Q: The target is a STAS/SEC14 domain-containing protein from Cytophagales: MTLISTVTTFRRPDGHVFLTAERNRTEGWIHARWSGVQTLDTVRQGGLAYVQMLREEPCSKLLNDHSELVGRFTDANDWIAQVWTPQILQAGLRYFAQVLSPGIFGQMSIQDLHQRIEGVFELKMFSDVEEAKAWLRSVD

The starting design is an antibody Fv: VH: QVQLQESGAGLVKPSETLSLTCGVAGGSIRRNAWSWIRQPPGKGLEWIGEIYYFGVANYNPSLKSRVTISVDTSKSQFSLKLSSVTAADTAVYYCARYTDDLDDGPAIDYWGQGTLVTVSS VL: DIQMTQSPSILSASVGDRVTITCRASQSIDTFLAWYQQKPGKAPTLVIYDASKLYSGVPSRFSGTESGTEFTLTISSLQPDDFATYYCQQLLRKPLTFGQGTKLEIK

Predicted structure:
Amino acid sequence: MTLISTVTTFRRPDGHVFLTAERNRTEGWIHARWSGVQTLDTVRQGGLAYVQMLREEPCSKLLNDHSELVGRFTDANDWIAQVWTPQILQAGLRYFAQVLSPGIFGQMSIQDLHQRIEGVFELKMFSDVEEAKAWLRSVD
Amino acid sequence: QVQLQESGAGLVKPSETLSLTCGVAGGSIRRNAWSWIRQPPGKGLEWIGEIYYFGVANYNPSLKSRVTISVDTSKSQFSLKLSSVTAADTAVYYCARYTDDLDDGPAIDYWGQGTLVTVSS
Amino acid sequence: DIQMTQSPSILSASVGDRVTITCRASQSIDTFLAWYQQKPGKAPTLVIYDASKLYSGVPSRFSGTESGTEFTLTISSLQPDDFATYYCQQLLRKPLTFGQGTKLEIK
Repeated sequence: MTLISTVTTFRRPDGHVFLTAERNRTEGWIHARWSGVQTLDTVRQGGLAYVQMLREEPCSKLLNDHSELVGRFTDANDWIAQVWTPQILQAGLRYFAQVLSPGIFGQMSIQDLHQRIEGVFELKMFSDVEEAKAWLRSVD
Repeated sequence: QVQLQESGAGLVKPSETLSLTCGVAGGSIRRNAWSWIRQPPGKGLEWIGEIYYFGVANYNPSLKSRVTISVDTSKSQFSLKLSSVTAADTAVYYCARYTDDLDDGPAIDYWGQGTLVTVSS
Repeated sequence: DIQMTQSPSILSASVGDRVTITCRASQSIDTFLAWYQQKPGKAPTLVIYDASKLYSGVPSRFSGTESGTEFTLTISSLQPDDFATYYCQQLLRKPLTFGQGTKLEIK
């Protein structure tokens, strides 16, 4: 058994980071930090990579962090709800903590997504990443 | 057609808490964001804050220490509490809808009629 | 916070005039600006959203333009119903700040 780096970085072709995914084994969650503008392509790339992470090593808790996300991603919500959500449920996700972006378009994109996937798993929204972490520590 | 209606006491004593409720009809409180905006007599508009139906609120930093916005989706209502009021808090208070359902852009597209709250001994 | 500086504070004009009201943002807000009209004793009503798009039911004499951080509301031929106070608002970042207002008065 080998302890290997659990941080994966995803970049757009221009070199800018759009996602970091960190498996935090001490806390028992994956912390996905989305940064900058997202497109259907970046959401699909990051979303499928997360599914693969769960298939390789299950993790029931996700800290999905939009605190550095900019702009709207509503165009990706149908893919997230119809394609991604069934796969992460099958892969064992149970607790989904969503940290909202500070920007209106990211918040409205999440409001739209929430209506499509609420009731599917334990999903909770936060404006503060430390509150999201506190919630994830409180659930089993 | 969305209709918004403010209710609450029109007179509040200094140091007490201003409390207002906004009823939402003709549309779903589970969509858009729901805002409080105030206007002192003869003066401009000030955004107080907003709330989403799942309970997350954003506040104007100038008021954050004194303001709480809450939502009750079962009653189709959202509310404002402003603590430790002074005469400077005398204003017309509007509830409003913050939407991005318009083509390509957000706006506040529906406003309540407004309710005057006077802070006076 | 993004400051919205509106000018002029008071504008006197006659029916039929072309009038222009300006709003300047302290930093980039892209096109996320709305214009509101408020008549005495009434709530504001939406006129322009996304800097230049006319809200449903608003007369076509109203138009909005933007250049960088400067935004302009124009009324091409002023009508009696247009005498009111106008506010701009930025909608990119919280707090969602308003300009100070422009009172459009009959000359």

How does it sit on the target?

A: All structures and outcomes here are computed by a structure prediction model that scores the interface, not measured. Numbering runs sequentially along each chain.

The antibody covers a largely helical patch. In CDR-H2, heavy-chain Y52 and Y53 lie along target Q107, M108, Q111, H114 and Q115, while heavy-chain F54 and V56 reach target L100 and M125. In CDR-H1, heavy-chain R30 forms a salt bridge with target E118. CDR-H3 meets the hydrophobic target residues I104, F105 and M108, with light-chain F32 also against target F105. Heavy-chain Y52, heavy-chain N58 and light-chain K94 hydrogen bond to target Q107.

Q: What happens with heavy-chain R30S and Y52F?

A: The design is predicted to be strongly deleterious, so the start remains the parent sequence. The model cannot place it reliably, leaving its contacts unknown. Serine lacks the charge that pairs with target E118, and phenylalanine lacks a hydroxyl to offer target Q107. Either loss could matter.

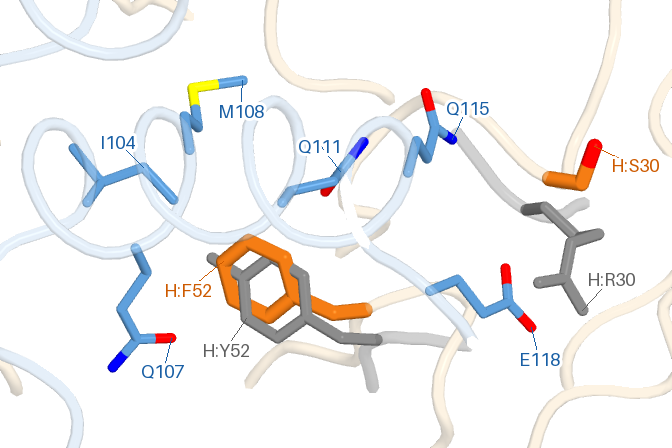
Heavy-chain Y52F and R30S near target Q107, M108, Q115 and E118, with old side chains gray, new ones orange and target residues blue. Dashes in these pictures mark polar contacts in a single prediction; the text follows the consensus of the predictions, so the two can differ.

Q: How about heavy-chain N32G with P106I?

A: This design outperforms the parent sequence in silico by a wide margin, and both edits carry forward. Heavy-chain position 32 hydrogen bonds to target Q111 through the backbone, and glycine preserves that. In CDR-H3, the proline rests against target F105, whereas isoleucine also reaches target I104 and M108. Heavy-chain Y53 gains a hydrogen bond to the backbone of target Q115, though heavy-chain Y98 loses target M108. Fuller coverage of the hydrophobic patch is a plausible reason, but neither edit can be credited alone.

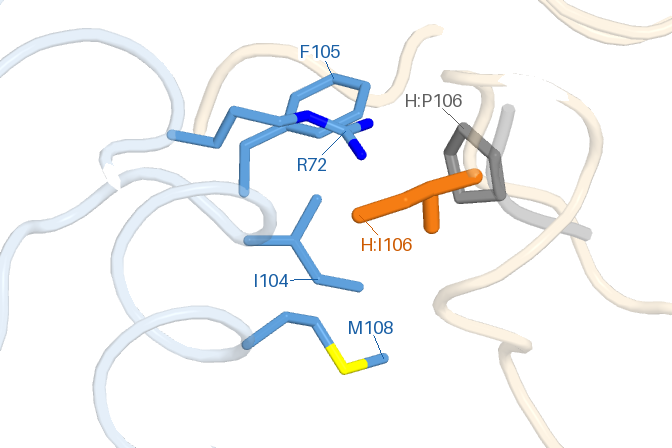
Heavy-chain P106I beside target I104, F105 and M108.

Q: And heavy-chain G32S with D104Y?

A: The pair is computed to be highly unfavorable and is dropped. In the parent sequence, these positions make backbone hydrogen bonds to target Q111 and R72, respectively. The variant has no dependable structure, so crowding by the larger side chains, or loss of negative charge near target R72, is only a guess.

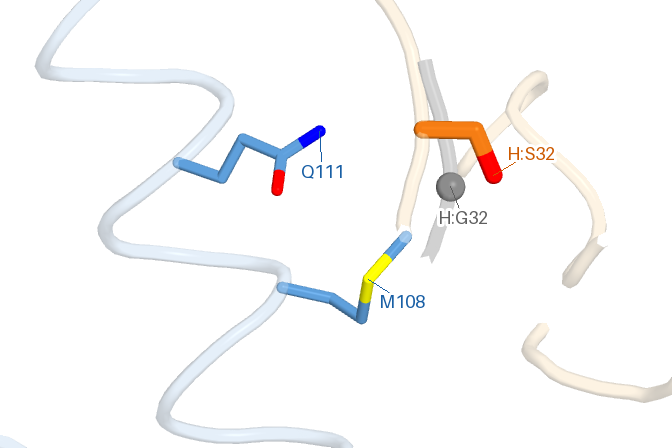
Heavy-chain G32S beside target M108 and Q111.

Q: What do heavy-chain F54L and light-chain R93L do?

A: They are far inferior by the score, and the parent sequence stands. The phenylalanine lies against target L100, Q111, H114 and M125; leucine retains only H114 and M125. Neighboring heavy-chain Y53 also loses its packing against target H114 and its bond to the backbone of target Q115. In CDR-L3, both arginine and leucine contact target P102. Suspicion therefore falls on the heavy-chain edit, although this design does not isolate it.

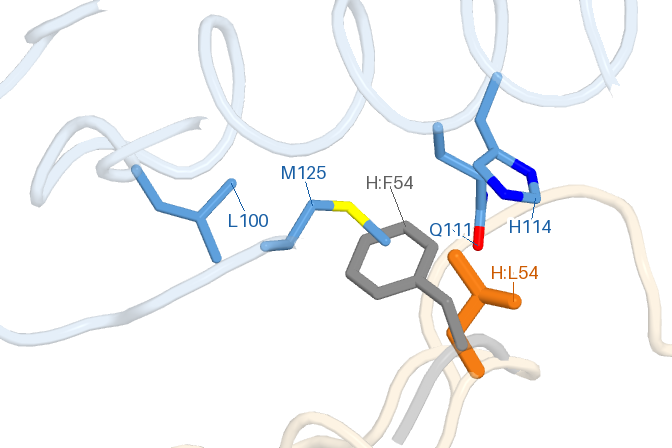
Heavy-chain F54L among target L100, Q111, H114 and M125.

Q: What about heavy-chain G105Y?

A: It is predicted to be neutral and is not kept. Glycine at this CDR-H3 position only grazes target R72 and F105, and so does tyrosine, so the ring seems to find little to hold. Heavy-chain D100 loses contact with target M108, and light-chain K94 loses a bond to the backbone of target P102, at no evident net cost.

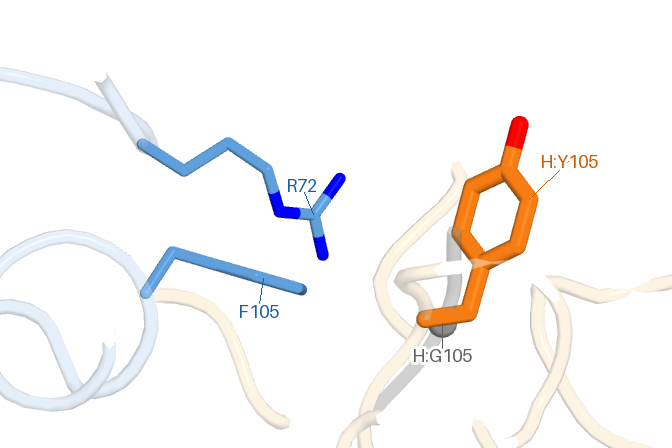
Heavy-chain G105Y near target R72 and F105.

Q: How does heavy-chain F54I fare?

A: It underperforms badly in silico and is set aside. Isoleucine keeps target H114 and M125 but gives up L100 and Q111. Heavy-chain Y53 suffers the same losses as with leucine. Its new backbone hydrogen bond to target Q111 does not compensate, nor does added packing of heavy-chain Y52 against target M108. Hydrophobicity alone appears insufficient here; the reach and flatness of the ring probably count.

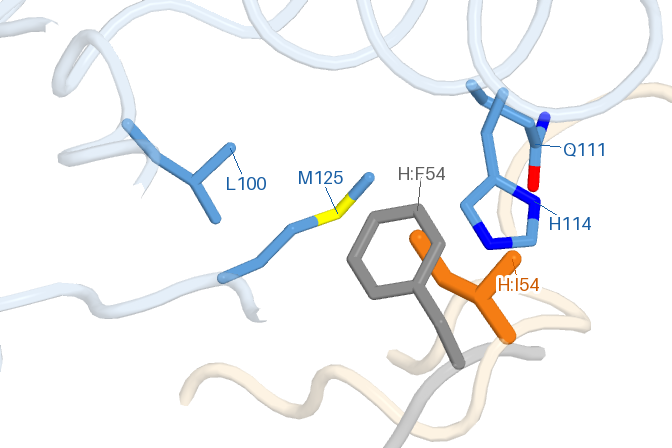
Heavy-chain F54I among target L100, Q111, H114 and M125.

Q: What comes of heavy-chain Y98L?

A: The edit is computed to be favorable and joins the parent sequence. The tyrosine in CDR-H3 contacts target I104, while leucine engages both I104 and M108. Light-chain L96 also settles against target I104. A compact aliphatic side chain may fit this nonpolar surface better and let its neighbors close in.

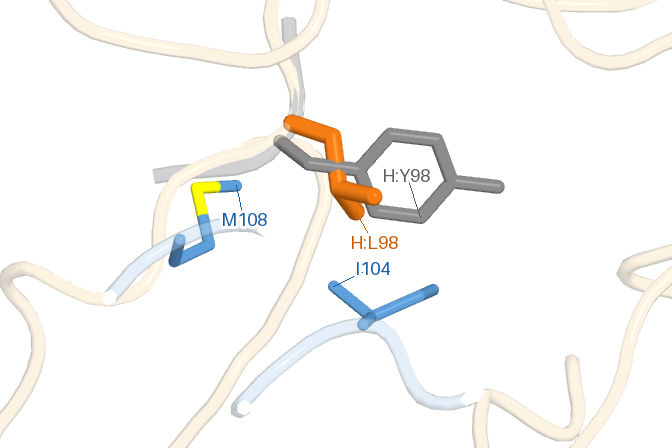
Heavy-chain Y98L beside target I104 and M108.

Q: And heavy-chain I106W with light-chain L91R?

A: By the score, this design is far inferior, and neither edit stays. In the parent sequence, the isoleucine sits against target I104 and F105, and the leucine just brushes target I104. The variant's placement is too uncertain to read. Tryptophan may be too bulky, or arginine may bring an unpaired charge to the hydrophobic patch.

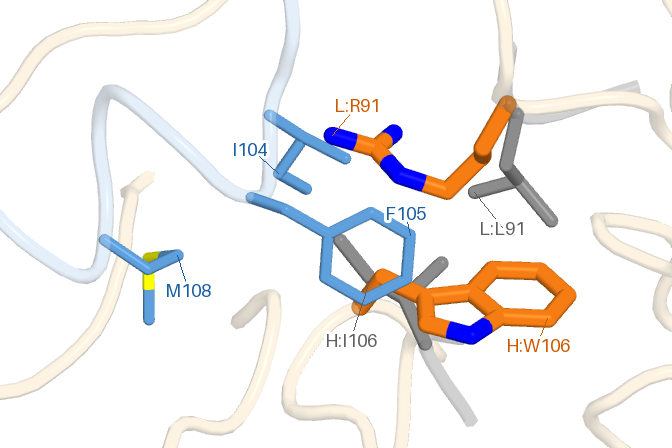
Heavy-chain I106W and light-chain L91R near target I104, F105 and M108.

Q: What about heavy-chain F54I with light-chain F32E?

A: The combination is predicted to be strongly deleterious and is discarded. Isoleucine again loses target L100 and Q111. In CDR-L1, glutamate still lies against target F105, although a charged group is a less natural partner for that ring. Heavy-chain F54I could explain the drop by itself, so the glutamate's share is unclear.

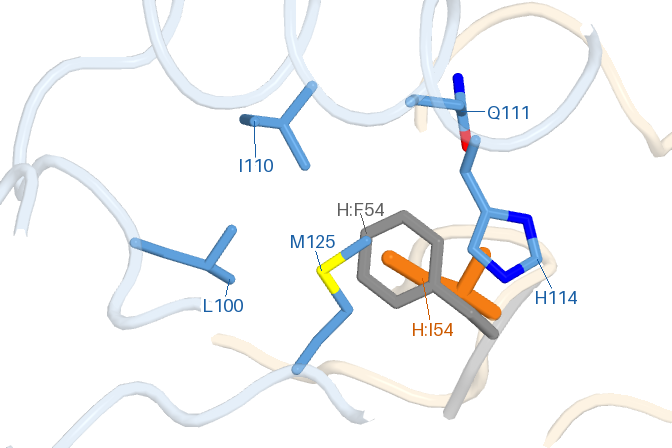
Heavy-chain F54I with target L100, I110, Q111, H114 and M125.

Q: How do light-chain F32I and K94G fare?

A: Together they are superior by the score, and both enter the parent sequence. Isoleucine maintains the contact with target F105. Glycine gives up the lysine's hydrogen bonds to target Q107 and the backbone of target P102, and only skims P102. Meanwhile, light-chain L92 gains a backbone-to-backbone hydrogen bond with target I104, and heavy-chain V56 reaches target F126. Smaller side chains may let the loops seat more closely, though the two contributions cannot be separated.

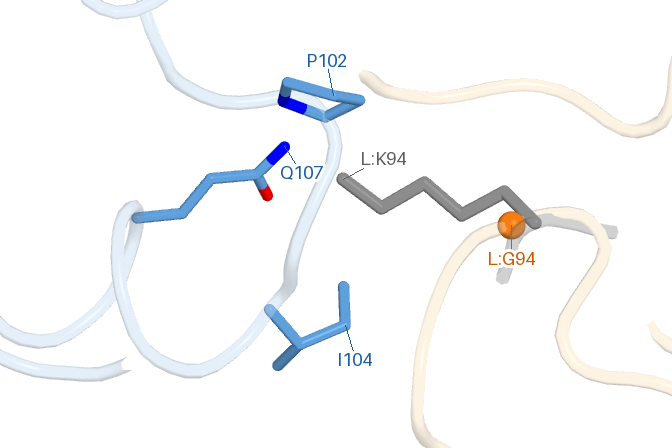
Light-chain K94G near target P102, I104 and Q107.

Q: What happens with heavy-chain R30S and F54T?

A: The design underperforms in silico and is not adopted. Serine loses the salt bridge to target E118 and the backbone bond to target Q115. Threonine stays against target Q111 and H114 and hydrogen bonds to Q111, but leaves target L100 and M125. Nearby, heavy-chain G32 and Y52 lose their bonds to target Q111 and Q107, while heavy-chain I106 gains target M108. The threonine's new bond might soften the cost of removing the ring.

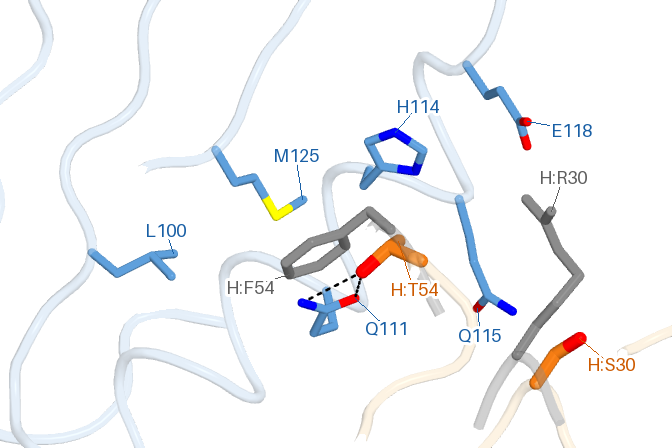
Heavy-chain F54T and R30S with target L100, Q111, H114, Q115, E118 and M125.

Q: And heavy-chain R30S with T99S?

A: This pair is computed to be unfavorable, leaving the parent sequence unchanged. Heavy-chain S30 keeps the backbone bond to target Q115 but has no salt bridge to target E118. Heavy-chain position 99 hardly reaches target M108 with either side chain. Heavy-chain D104 and I106 gain contacts with target R72 and M108, so the missing charge pair is the likeliest cause, though it is not isolated.

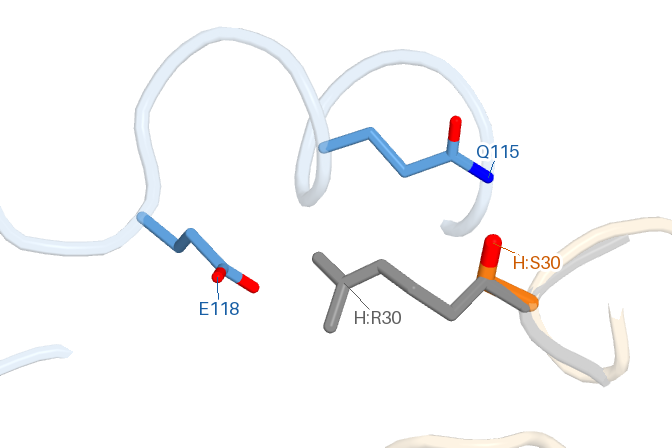
Heavy-chain R30S beside target Q115 and E118.

Q: What does heavy-chain F54W do?

A: It is predicted to be highly deleterious and is dropped. Tryptophan keeps all the phenylalanine's partners and adds target I110, and heavy-chain Y53 gains a bond to target E118. However, heavy-chain V56 loses target L100 and F126. The larger ring may displace its neighbor, but the contacts do not fully explain so large a drop.

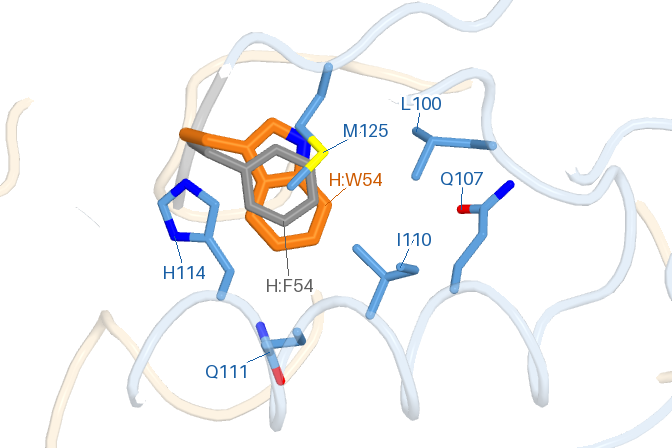
Heavy-chain F54W among target L100, I110, Q111, H114 and M125.

Q: How about heavy-chain F54I with light-chain I32E?

A: In silico it underperforms by a wide margin, so the parent sequence holds. Glutamate contacts target F105, as the light-chain isoleucine does. The visible losses lie in CDR-H2, where heavy-chain position 54 leaves target L100 and Q111 and heavy-chain V56 leaves target F126.

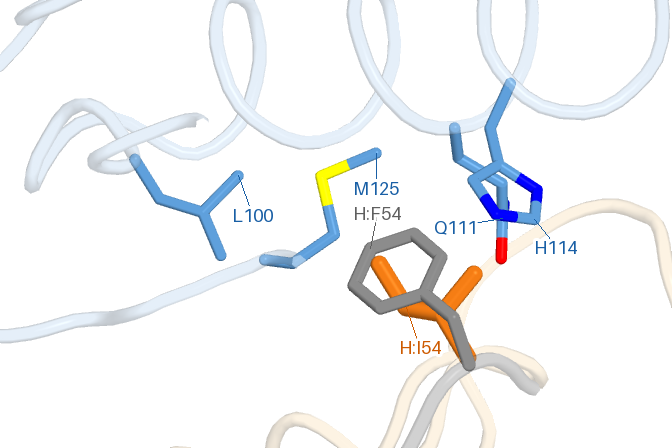
Heavy-chain F54I near target L100, Q111, H114 and M125.

Q: And heavy-chain F54I alone on this parent sequence?

A: It is computed to be strongly unfavorable and is not kept. The same contacts with target L100, Q111 and F126 disappear, even as heavy-chain Y53 gains a backbone bond to target Q111. This edit is thus enough for a large predicted loss without the light-chain glutamate.

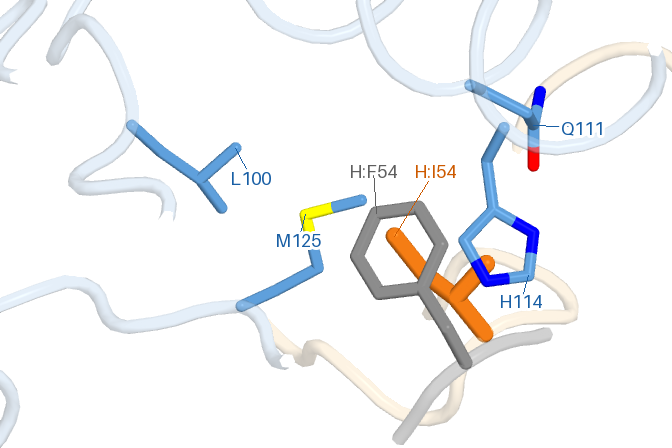
Heavy-chain F54I beside target L100, Q111, H114 and M125.

Q: Which design ranks highest overall?

A: The one carrying heavy-chain N32G, Y98L and P106I with light-chain F32I and K94G. It is far superior to the start by the score, and its interface is predicted with confidence. Its sequence is: VH: QVQLQESGAGLVKPSETLSLTCGVAGGSIRRGAWSWIRQPPGKGLEWIGEIYYFGVANYNPSLKSRVTISVDTSKSQFSLKLSSVTAADTAVYYCARLTDDLDDGIAIDYWGQGTLVTVSS VL: DIQMTQSPSILSASVGDRVTITCRASQSIDTILAWYQQKPGKAPTLVIYDASKLYSGVPSRFSGTESGTEFTLTISSLQPDDFATYYCQQLLRGPLTFGQGTKLEIK

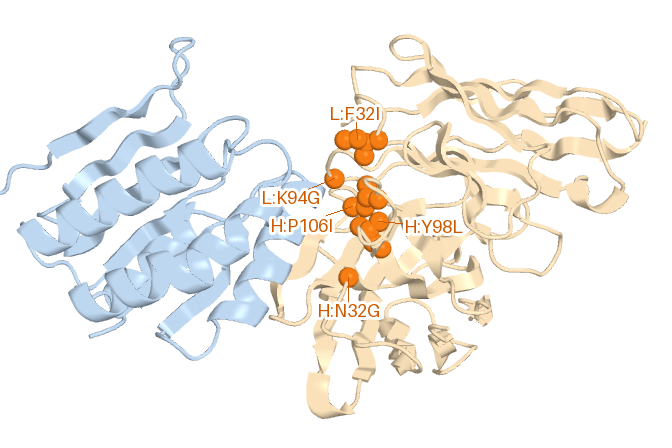
The final complex, with the target pale blue, the binder pale orange and side chains that differ from the start as orange spheres.

Q: What does this target want from a binder?

A: The predictions most clearly favor phenylalanine at heavy-chain position 54, spanning target L100, Q111, H114 and M125. Around it they favor keeping heavy-chain Y52 and Y53, which combine packing with hydrogen bonds, and heavy-chain R30, which supplies a positive charge for target E118.

Over target I104, F105 and M108, they favor medium-sized aliphatic side chains: heavy-chain L98 and I106, and light-chain I32. Glycine appears to suit heavy-chain position 32 and light-chain position 94, in loops that bond through the backbone. Of these edits, only the leucine has support on its own.

The predictions argue against shrinking or enlarging heavy-chain F54 and, more tentatively, against removing the charge at heavy-chain position 30 or bringing great bulk or new charge to the hydrophobic patch.